A lysine stood out at this site, lying on a helix of the target within reach of both the loops and the framework of a nanobody. The target was a TusE/DsrC/DsvC family sulfur relay protein from a Gammaproteobacteria bacterium. All the structures and binding changes described here came from computer predictions, with nothing measured in a lab.

Target sequence: MTNIEQNTSYSPTGNNDSSDRAREVENWNIEQLMHNADQHGVDISDHHLDVIHFLRDYYVENGWPKKTHELTRLLDKKFKHIGGKRYLHQLFPQGPLTQGAQLAGLPALYNVVDRSFGTAH

Starting nanobody, numbered sequentially along the chain: DVQLVESGGGVVQPGGSLRLSCVASGYTIYVRSTGWYRQAPGKEREKVAHINIVDEIDYADSAKGRFTISRDESKNTVYLQMNSLRPEDTAAYYCRARVKSRRVEYWGQGTLVTVSS

The predicted pose of the binder on its target:
Amino acid sequence: MTNIEQNTSYSPTGNNDSSDRAREVENWNIEQLMHNADQHGVDISDHHLDVIHFLRDYYVENGWPKKTHELTRLLDKKFKHIGGKRYLHQLFPQGPLTQGAQLAGLPALYNVVDRSFGTAH
Amino acid sequence: DVQLVESGGGVVQPGGSLRLSCVASGYTIYVRSTGWYRQAPGKEREKVAHINIVDEIDYADSAKGRFTISRDESKNTVYLQMNSLRPEDTAAYYCRARVKSRRVEYWGQGTLVTVSS
Repeated sequence: MTNIEQNTSYSPTGNNDSSDRAREVENWNIEQLMHNADQHGVDISDHHLDVIHFLRDYYVENGWPKKTHELTRLLDKKFKHIGGKRYLHQLFPQGPLTQGAQLAGLPALYNVVDRSFGTAH
Repeated sequence: DVQLVESGGGVVQPGGSLRLSCVASGYTIYVRSTGWYRQAPGKEREKVAHINIVDEIDYADSAKGRFTISRDESKNTVYLQMNSLRPEDTAAYYCRARVKSRRVEYWGQGTLVTVSS
């Protein structure tokens, strides 16, 4: 029928529409971010905030993609003008998806760095 | 603090062209949903063009083939190129930015487009 399958995305918390996901993550704020980042040794810059805000809106609109590399590629493209994937790993040494989602107050993605793949970049 | 400032409006003859600009501050325009709306006097505000967070573009039927939305990341600016303008395009044009995760939207002050002989 279409090139987009209904099951190409997921929510780890079972929130299947955008309104539910927005409600799921609505209690996040900058004070919480700064506290969380300090505990993880991350000095939050404007570029960190851009990535975090992107991930938050992306999750709310779409959920997480079942193929994690699709989001990695999208981040690389979105932030190409500031260095793409290489720079994103400088911002988030533990991985832009793993660490970025955690700092953004979002549920963790399945099948990311935790499978001993985090040294790829 | 988010600010959106539109410019580029003016008076133009039918068939003419204008390019509207929306400069954002406190808001990174290419990582969020952004669009153009318009409102003629006494009418409801209506969508003209929109870029979503994954770079998909949507145009109102009245704009298809004549208007083009684009952006310049280095200037944190989104554009609306309007060609083949008609008198019914006369309206105030507004830039809109939406933060879906917080259910908040921001609007610029508007820029007036008048298409008349």

The lysine was K78. Nearby on the target lay the aromatic residues F54, Y58 and F79 and the acids D50, D57 and E61. Each mutant was built on the best design so far, the parent sequence, and compared with it. All substitutions were in the binder.

## Positions 53 and 99

The first mutant combined I to D at position 53, in CDR2, with V to H at position 99, in CDR3. I53 had rested against the target's F54, D57, Y58 and E61, with a backbone hydrogen bond to K78, while V99 only grazed D57.

Modelled with the target, this mutant seemed a far weaker binder and was dropped. No reliable pose emerged. Putting an acid between aromatic rings and other acids was plausibly costly, though the histidine may have contributed.

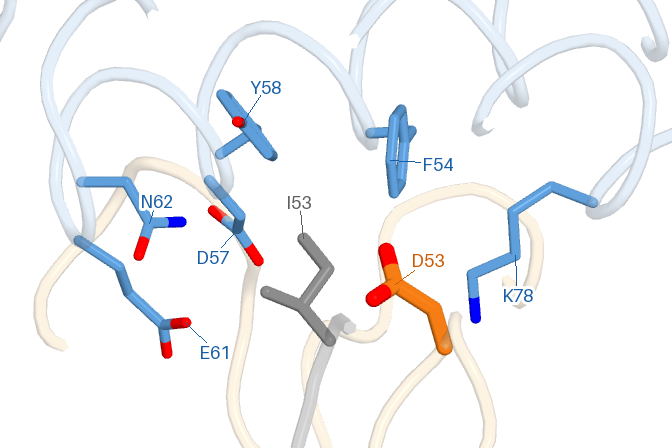
I to D at position 53, laid onto the earlier design's pose near the target's F54, D57, Y58 and E61, with the old side chain gray, the new one orange and target residues blue. Each close-up shows one of several predicted models, with close polar atoms joined by dashes; the text counts only contacts that most of the models share.

## Positions 30 and 100

Next came Y to W at position 30, in CDR1, and K to L at position 100, in CDR3. Y30 had touched the target's F79 and H81, hydrogen bonding to H81 and, through its backbone, to K78. K100 had formed a salt bridge with the target's E61.

This pair strengthened the predicted interaction, and both substitutions entered the parent sequence. W30 kept the packing and the backbone bond but lost the hydrogen bond to H81. L100 gave up the salt bridge, lay against D57 and E61, and made a backbone hydrogen bond to D57. Added nonpolar surface may have outweighed the lost polar contacts, but neither substitution could be credited alone.

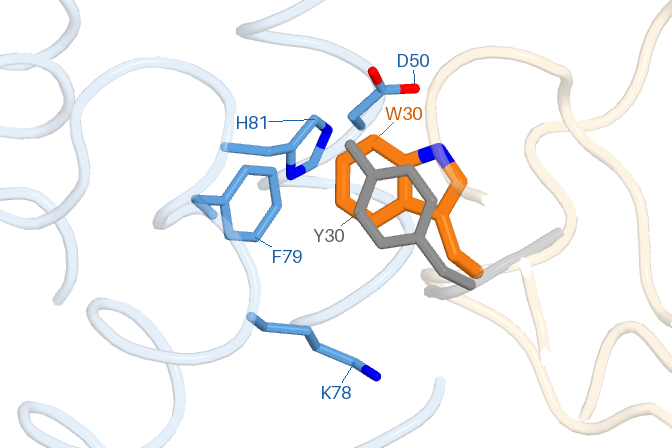
Y to W at position 30, beside the target's K78, F79 and H81.

## Positions 31 and 53

This mutant carried V to R at position 31 and I to V at position 53. V31 had touched the target's F79, and I53 had sat against F54, D57 and Y58.

Put simply, it was predicted to stick far less tightly, and the parent sequence stayed. R31 left F79 for F54 and a salt bridge with D50, while the binder's T28 lost its own hold on D50. V53 touched F54, Y58 and E61, and its backbone bond went to E61 instead of K78. The interface had apparently shifted, and the new salt bridge did not make up for it.

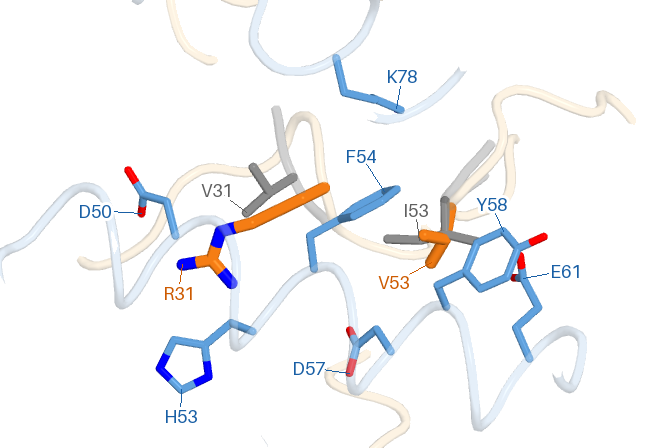
V to R at position 31 and I to V at position 53, with the target's D50, F54, Y58 and E61.

## Positions 30 and 98

Here the substitutions were W to H at position 30 and R to I at position 98. W30 had covered the target's F79 and H81, whereas R98 only brushed D57.

When they were introduced into the parent sequence, predicted binding declined, so neither was kept. H30 hydrogen bonded to H81 but no longer reached F79, and I98 remained peripheral. The smaller ring probably covered this aromatic patch less well, although a cost at position 98 could not be excluded.

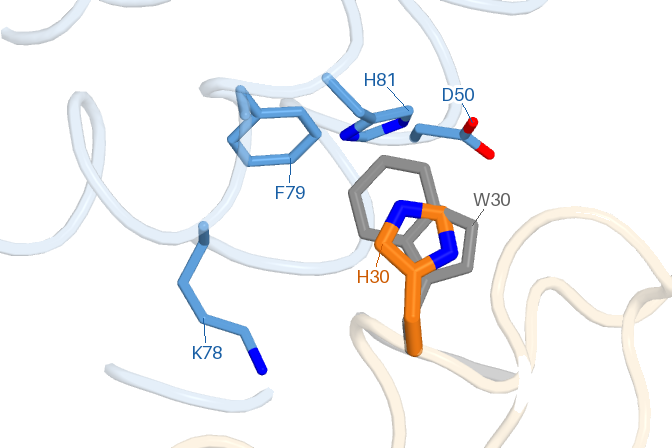
W to H at position 30, near the target's K78, F79 and H81.

## Positions 55 and 99

D to E at position 55 was paired with V to Y at position 99. D55 had made a salt bridge with the target's K78, and V99 had hardly met D57.

In this mutant, the modelled hold on the target was much weaker, and it was discarded. Yet E55 bridged to both K77 and K78, and Y99 rested against the target's H53. These added contacts did not explain the loss.

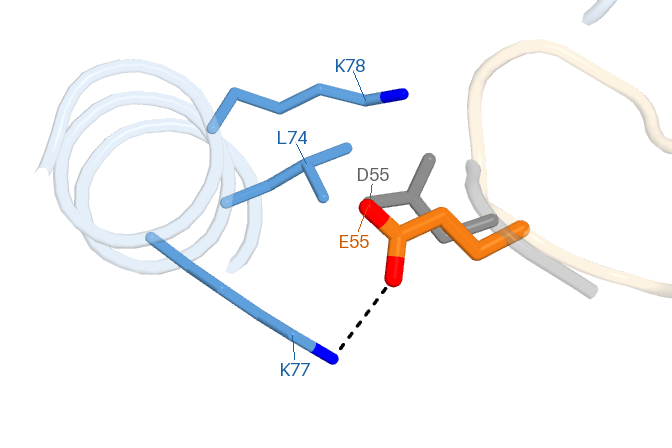
D to E at position 55, with the target's L74, K77 and K78.

## Positions 52 and 105

The next mutant had N to S at position 52, in CDR2, and E to D at position 105, in CDR3. Neither original residue had made a lasting contact with the target.

Predicted binding improved, and this became the parent sequence. S52 and D105 made no lasting contact either, so the interface offered no direct explanation. An effect on the shape of the loops was one possibility.

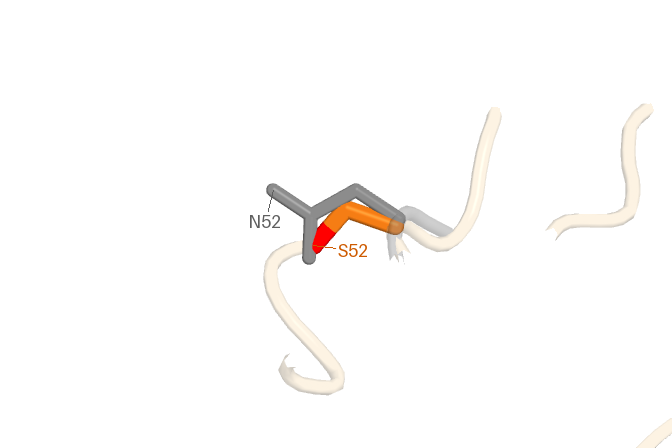
N to S at position 52, with no target residue close enough to be drawn.

## Positions 30 and 53

W to E at position 30 came with I to T at position 53. W30 had lain against the target's K78, F79 and H81, and I53 against F54, D57, Y58 and E61.

In the model this mutant appeared to be a far poorer binder, and it was set aside. It found no dependable pose. Both substitutions put polar groups where nonpolar surface had met aromatic rings, a likely source of the loss.

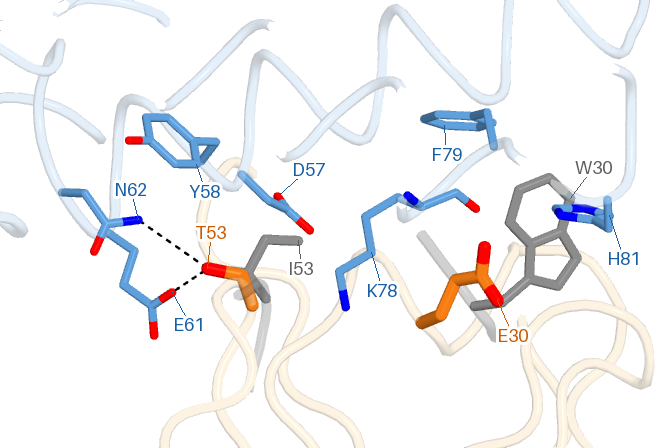
W to E at position 30 and I to T at position 53, with the target's Y58, E61, F79 and H81.

## Positions 28 and 101

This mutant joined T to I at position 28 with S to G at position 101. T28 had hydrogen bonded to the target's D50. S101 had touched R56 and bonded to D57 through both side chain and backbone.

The pair greatly weakened the computed interaction and was not kept. I28 touched D50 without bonding to it, G101 made only backbone bonds to R56 and D57, and the binder's R32 lost its hydrogen bond to the target's H53. Removing hydroxyls that had partnered target acids was a plausible cause, as was the flexibility of glycine.

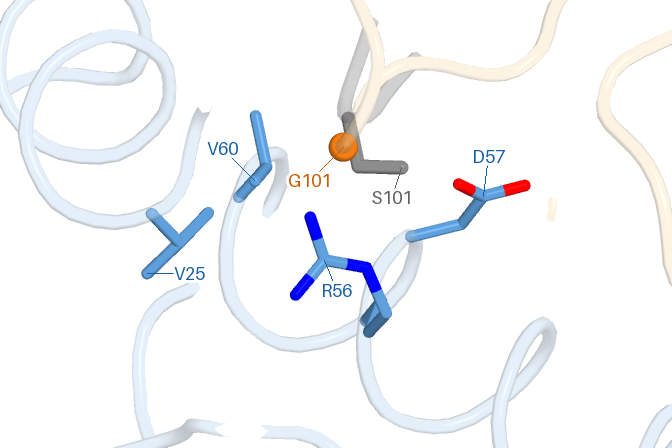
S to G at position 101, near the target's R56, D57 and V60.

## Position 28

T to G at position 28 was tested alone, removing the side chain that had touched and hydrogen bonded to the target's D50.

The binder was expected to stick about as well as before, and T28 stayed. G28 bonded to D50 through its backbone, and the binder's W30 also came into contact with D50. The threonine thus seemed dispensable, perhaps because the acid still had a partner.

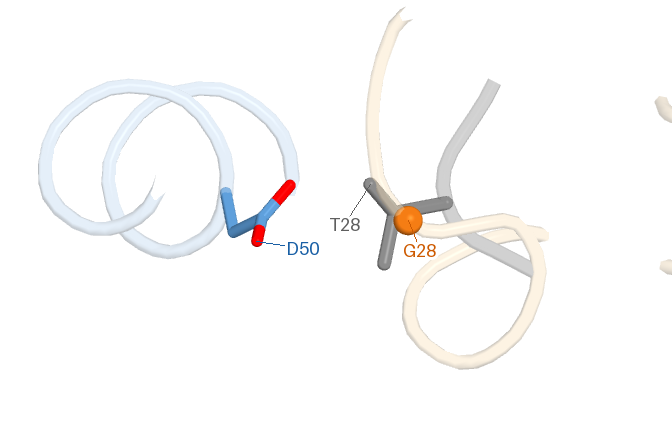
T to G at position 28, beside the target's D50.

## Positions 30 and 55

W to E at position 30 was now combined with D to E at position 55. W30 had packed against the target's K78, F79 and H81, and D55 had paired with K78.

With these in the parent sequence, predicted binding fell sharply, and the mutant was rejected. E30 hydrogen bonded to H81 but lost F79, while E55 again bridged to K77 and K78. Like the histidine before it, E30 suggested that a bond to H81 was poor compensation for leaving F79. Neither glutamate was tested alone, however.

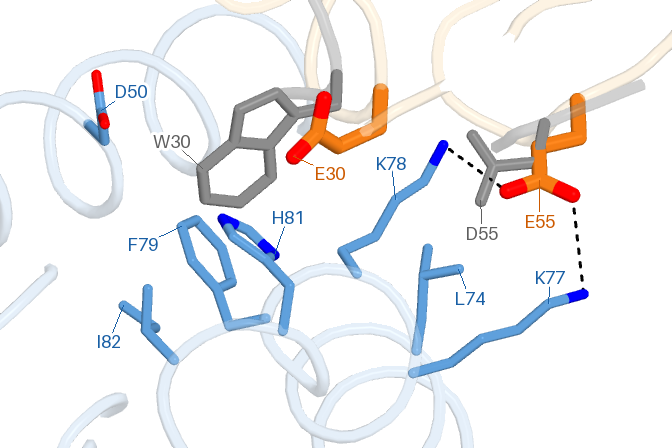
W to E at position 30 and D to E at position 55, with the target's K77, K78, F79 and H81.

## Positions 54 and 99

V to L at position 54 accompanied V to I at position 99. The binder's V54 had touched the target's Y58 and L74, and V99 had skimmed D57.

The modelled grip was essentially unchanged, so the parent sequence stood. L54 and I99 made the same contacts as the valines. Both spots apparently had room for a slightly larger aliphatic side chain, without any evident reward.

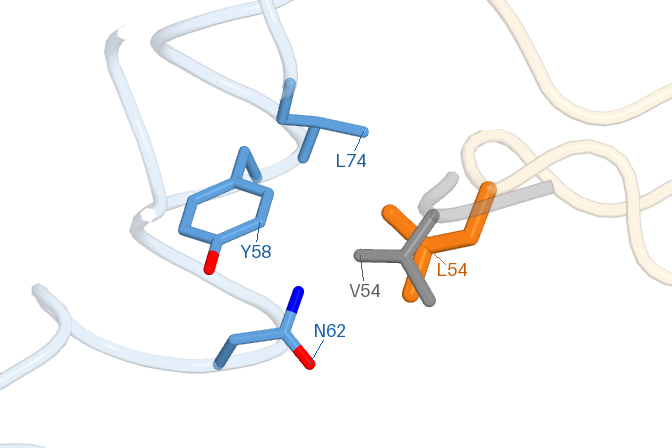
V to L at position 54, with the target's Y58, N62 and L74.

## Position 103

R to Q at position 103 altered a CDR3 residue that had touched the target's A22 and sat near the like charge of R23.

Predicted binding was unaffected, and R103 was retained. Q103 kept the A22 contact, hydrogen bonded to S19 and removed the charge pairing. That possible repulsion probably mattered little at this edge of the site.

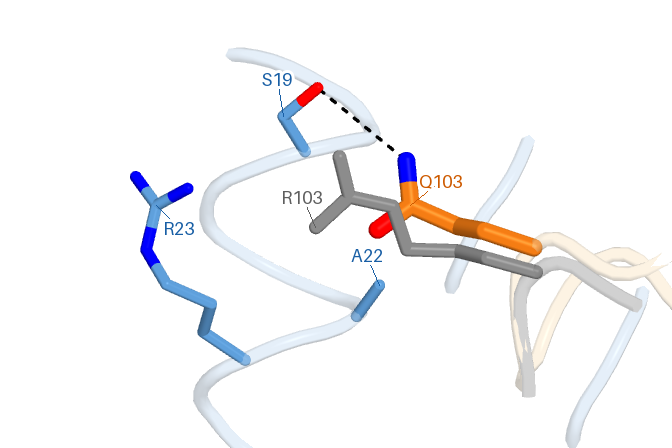
R to Q at position 103, near the target's S19, A22 and R23.

## Position 53

I to V at position 53 returned, this time alone. I53 had contacted the target's F54, D57, Y58 and E61, with a backbone bond to K78.

This mutant seemed a stronger binder in the model and became the parent sequence. V53 preserved those contacts and added a backbone hydrogen bond to E61. The binder's V31 also reached the target's F54, and L100 reached V60. A smaller, still nonpolar side chain may have let the loops settle closer. In hindsight, R31 was the likelier problem in the earlier pairing, though the parent sequence had since changed.

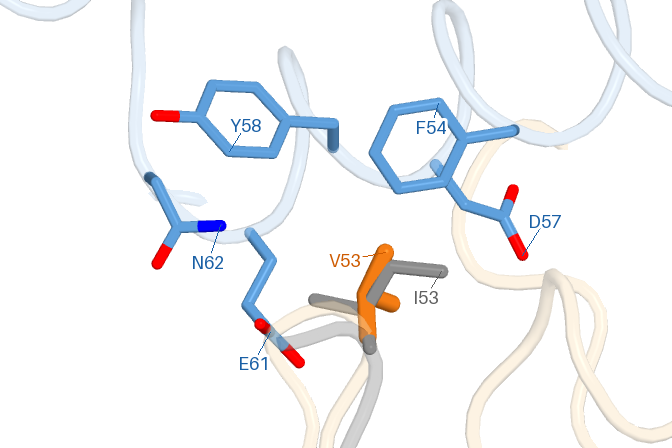
I to V at position 53, among the target's F54, D57, Y58 and E61.

## Positions 31 and 32

This mutant had V to I at position 31 and R to S at position 32. V31 had touched the target's F54 and F79. R32 had packed against and hydrogen bonded to H53, and formed a salt bridge with D57.

Together they weakened the predicted interaction and were dropped. I31 touched D50, H53 and F54 but not F79. S32 managed a hydrogen bond to D57, but the salt bridge and the arginine's contacts with H53 were gone.

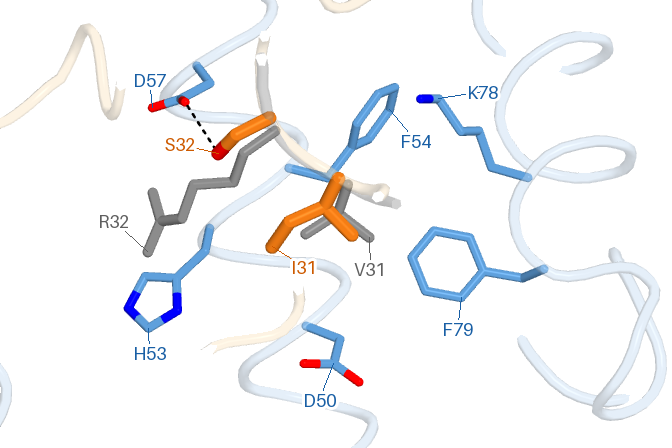
V to I at position 31 and R to S at position 32, with the target's H53, F54, D57 and F79.

## Position 31

V to I at position 31 was then made alone, replacing the valine that had rested on the target's F54 and F79.

The binder was predicted to hold on much as before, and V31 stayed. I31 again traded F79 for D50 and H53. Since this was tolerated, the previous loss probably came from removing R32, whose length and positive charge suited the target's H53 and D57.

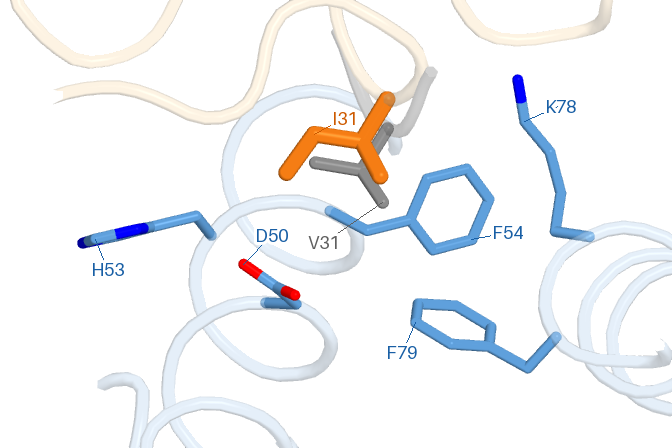
V to I at position 31, with the target's D50, H53, F54 and F79.

## Positions 28 and 99

T to L at position 28 was combined with V to M at position 99. T28 had hydrogen bonded to the target's D50, and V99 had only just reached D57.

Computed binding declined, leaving the parent sequence in place. L28 touched D50 without a hydrogen bond, M99 stayed marginal, and the binder's W30 lost F79. As with isoleucine at position 28, a bulky nonpolar group may have suited the acid poorly, though the methionine's share was unknown.

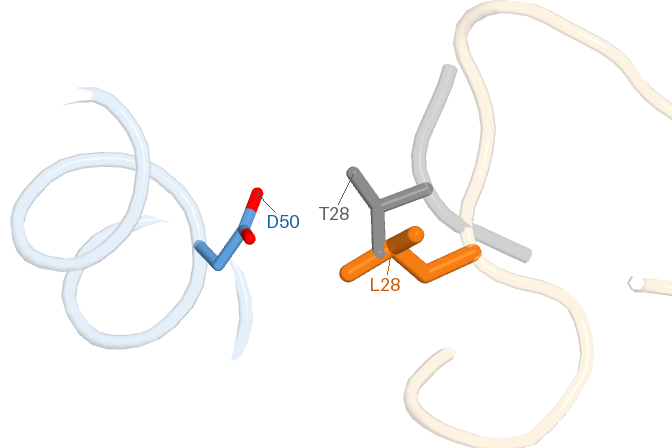
T to L at position 28, beside the target's D50.

## What the predictions favored

The best design carried Y to W at position 30, N to S at position 52, I to V at position 53, K to L at position 100 and E to D at position 105. It was predicted to bind far better than the starting nanobody, with a confidently modelled interface.

Final sequence: DVQLVESGGGVVQPGGSLRLSCVASGYTIWVRSTGWYRQAPGKEREKVAHISVVDEIDYADSAKGRFTISRDESKNTVYLQMNSLRPEDTAAYYCRARVLSRRVDYWGQGTLVTVSS

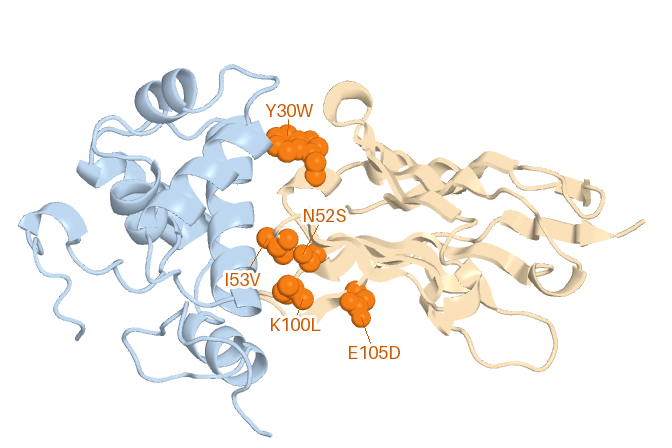
The whole final complex, with the target pale blue, the binder pale orange and the side chains that differ from the start as orange spheres.

The predictions favored a nonpolar center: a large aromatic at binder position 30 against the target's F79 and H81, valine at 53 against F54 and Y58, and modest aliphatic residues at 31 and 54. Leucine at 100 lay along the target's D57, V60 and E61, though it was tested only alongside W30.

Around that center, the favored design gave the target's charges partners: a hydrogen bond donor at binder position 28 for D50, arginine at 32 and serine at 101 for D57, and aspartate at 55 for K78. Position 103 seemed permissive, while the benefit of S52 and D105 remained unexplained.

The features to avoid, all inferred from paired substitutions, were small polar or acidic residues at 30 and 53, arginine at 31, serine at 32, glycine at 101, bulky nonpolar residues at 28, glutamate at 55 and possibly rings at 99. Extra salt bridges alone were no sign of better predicted binding.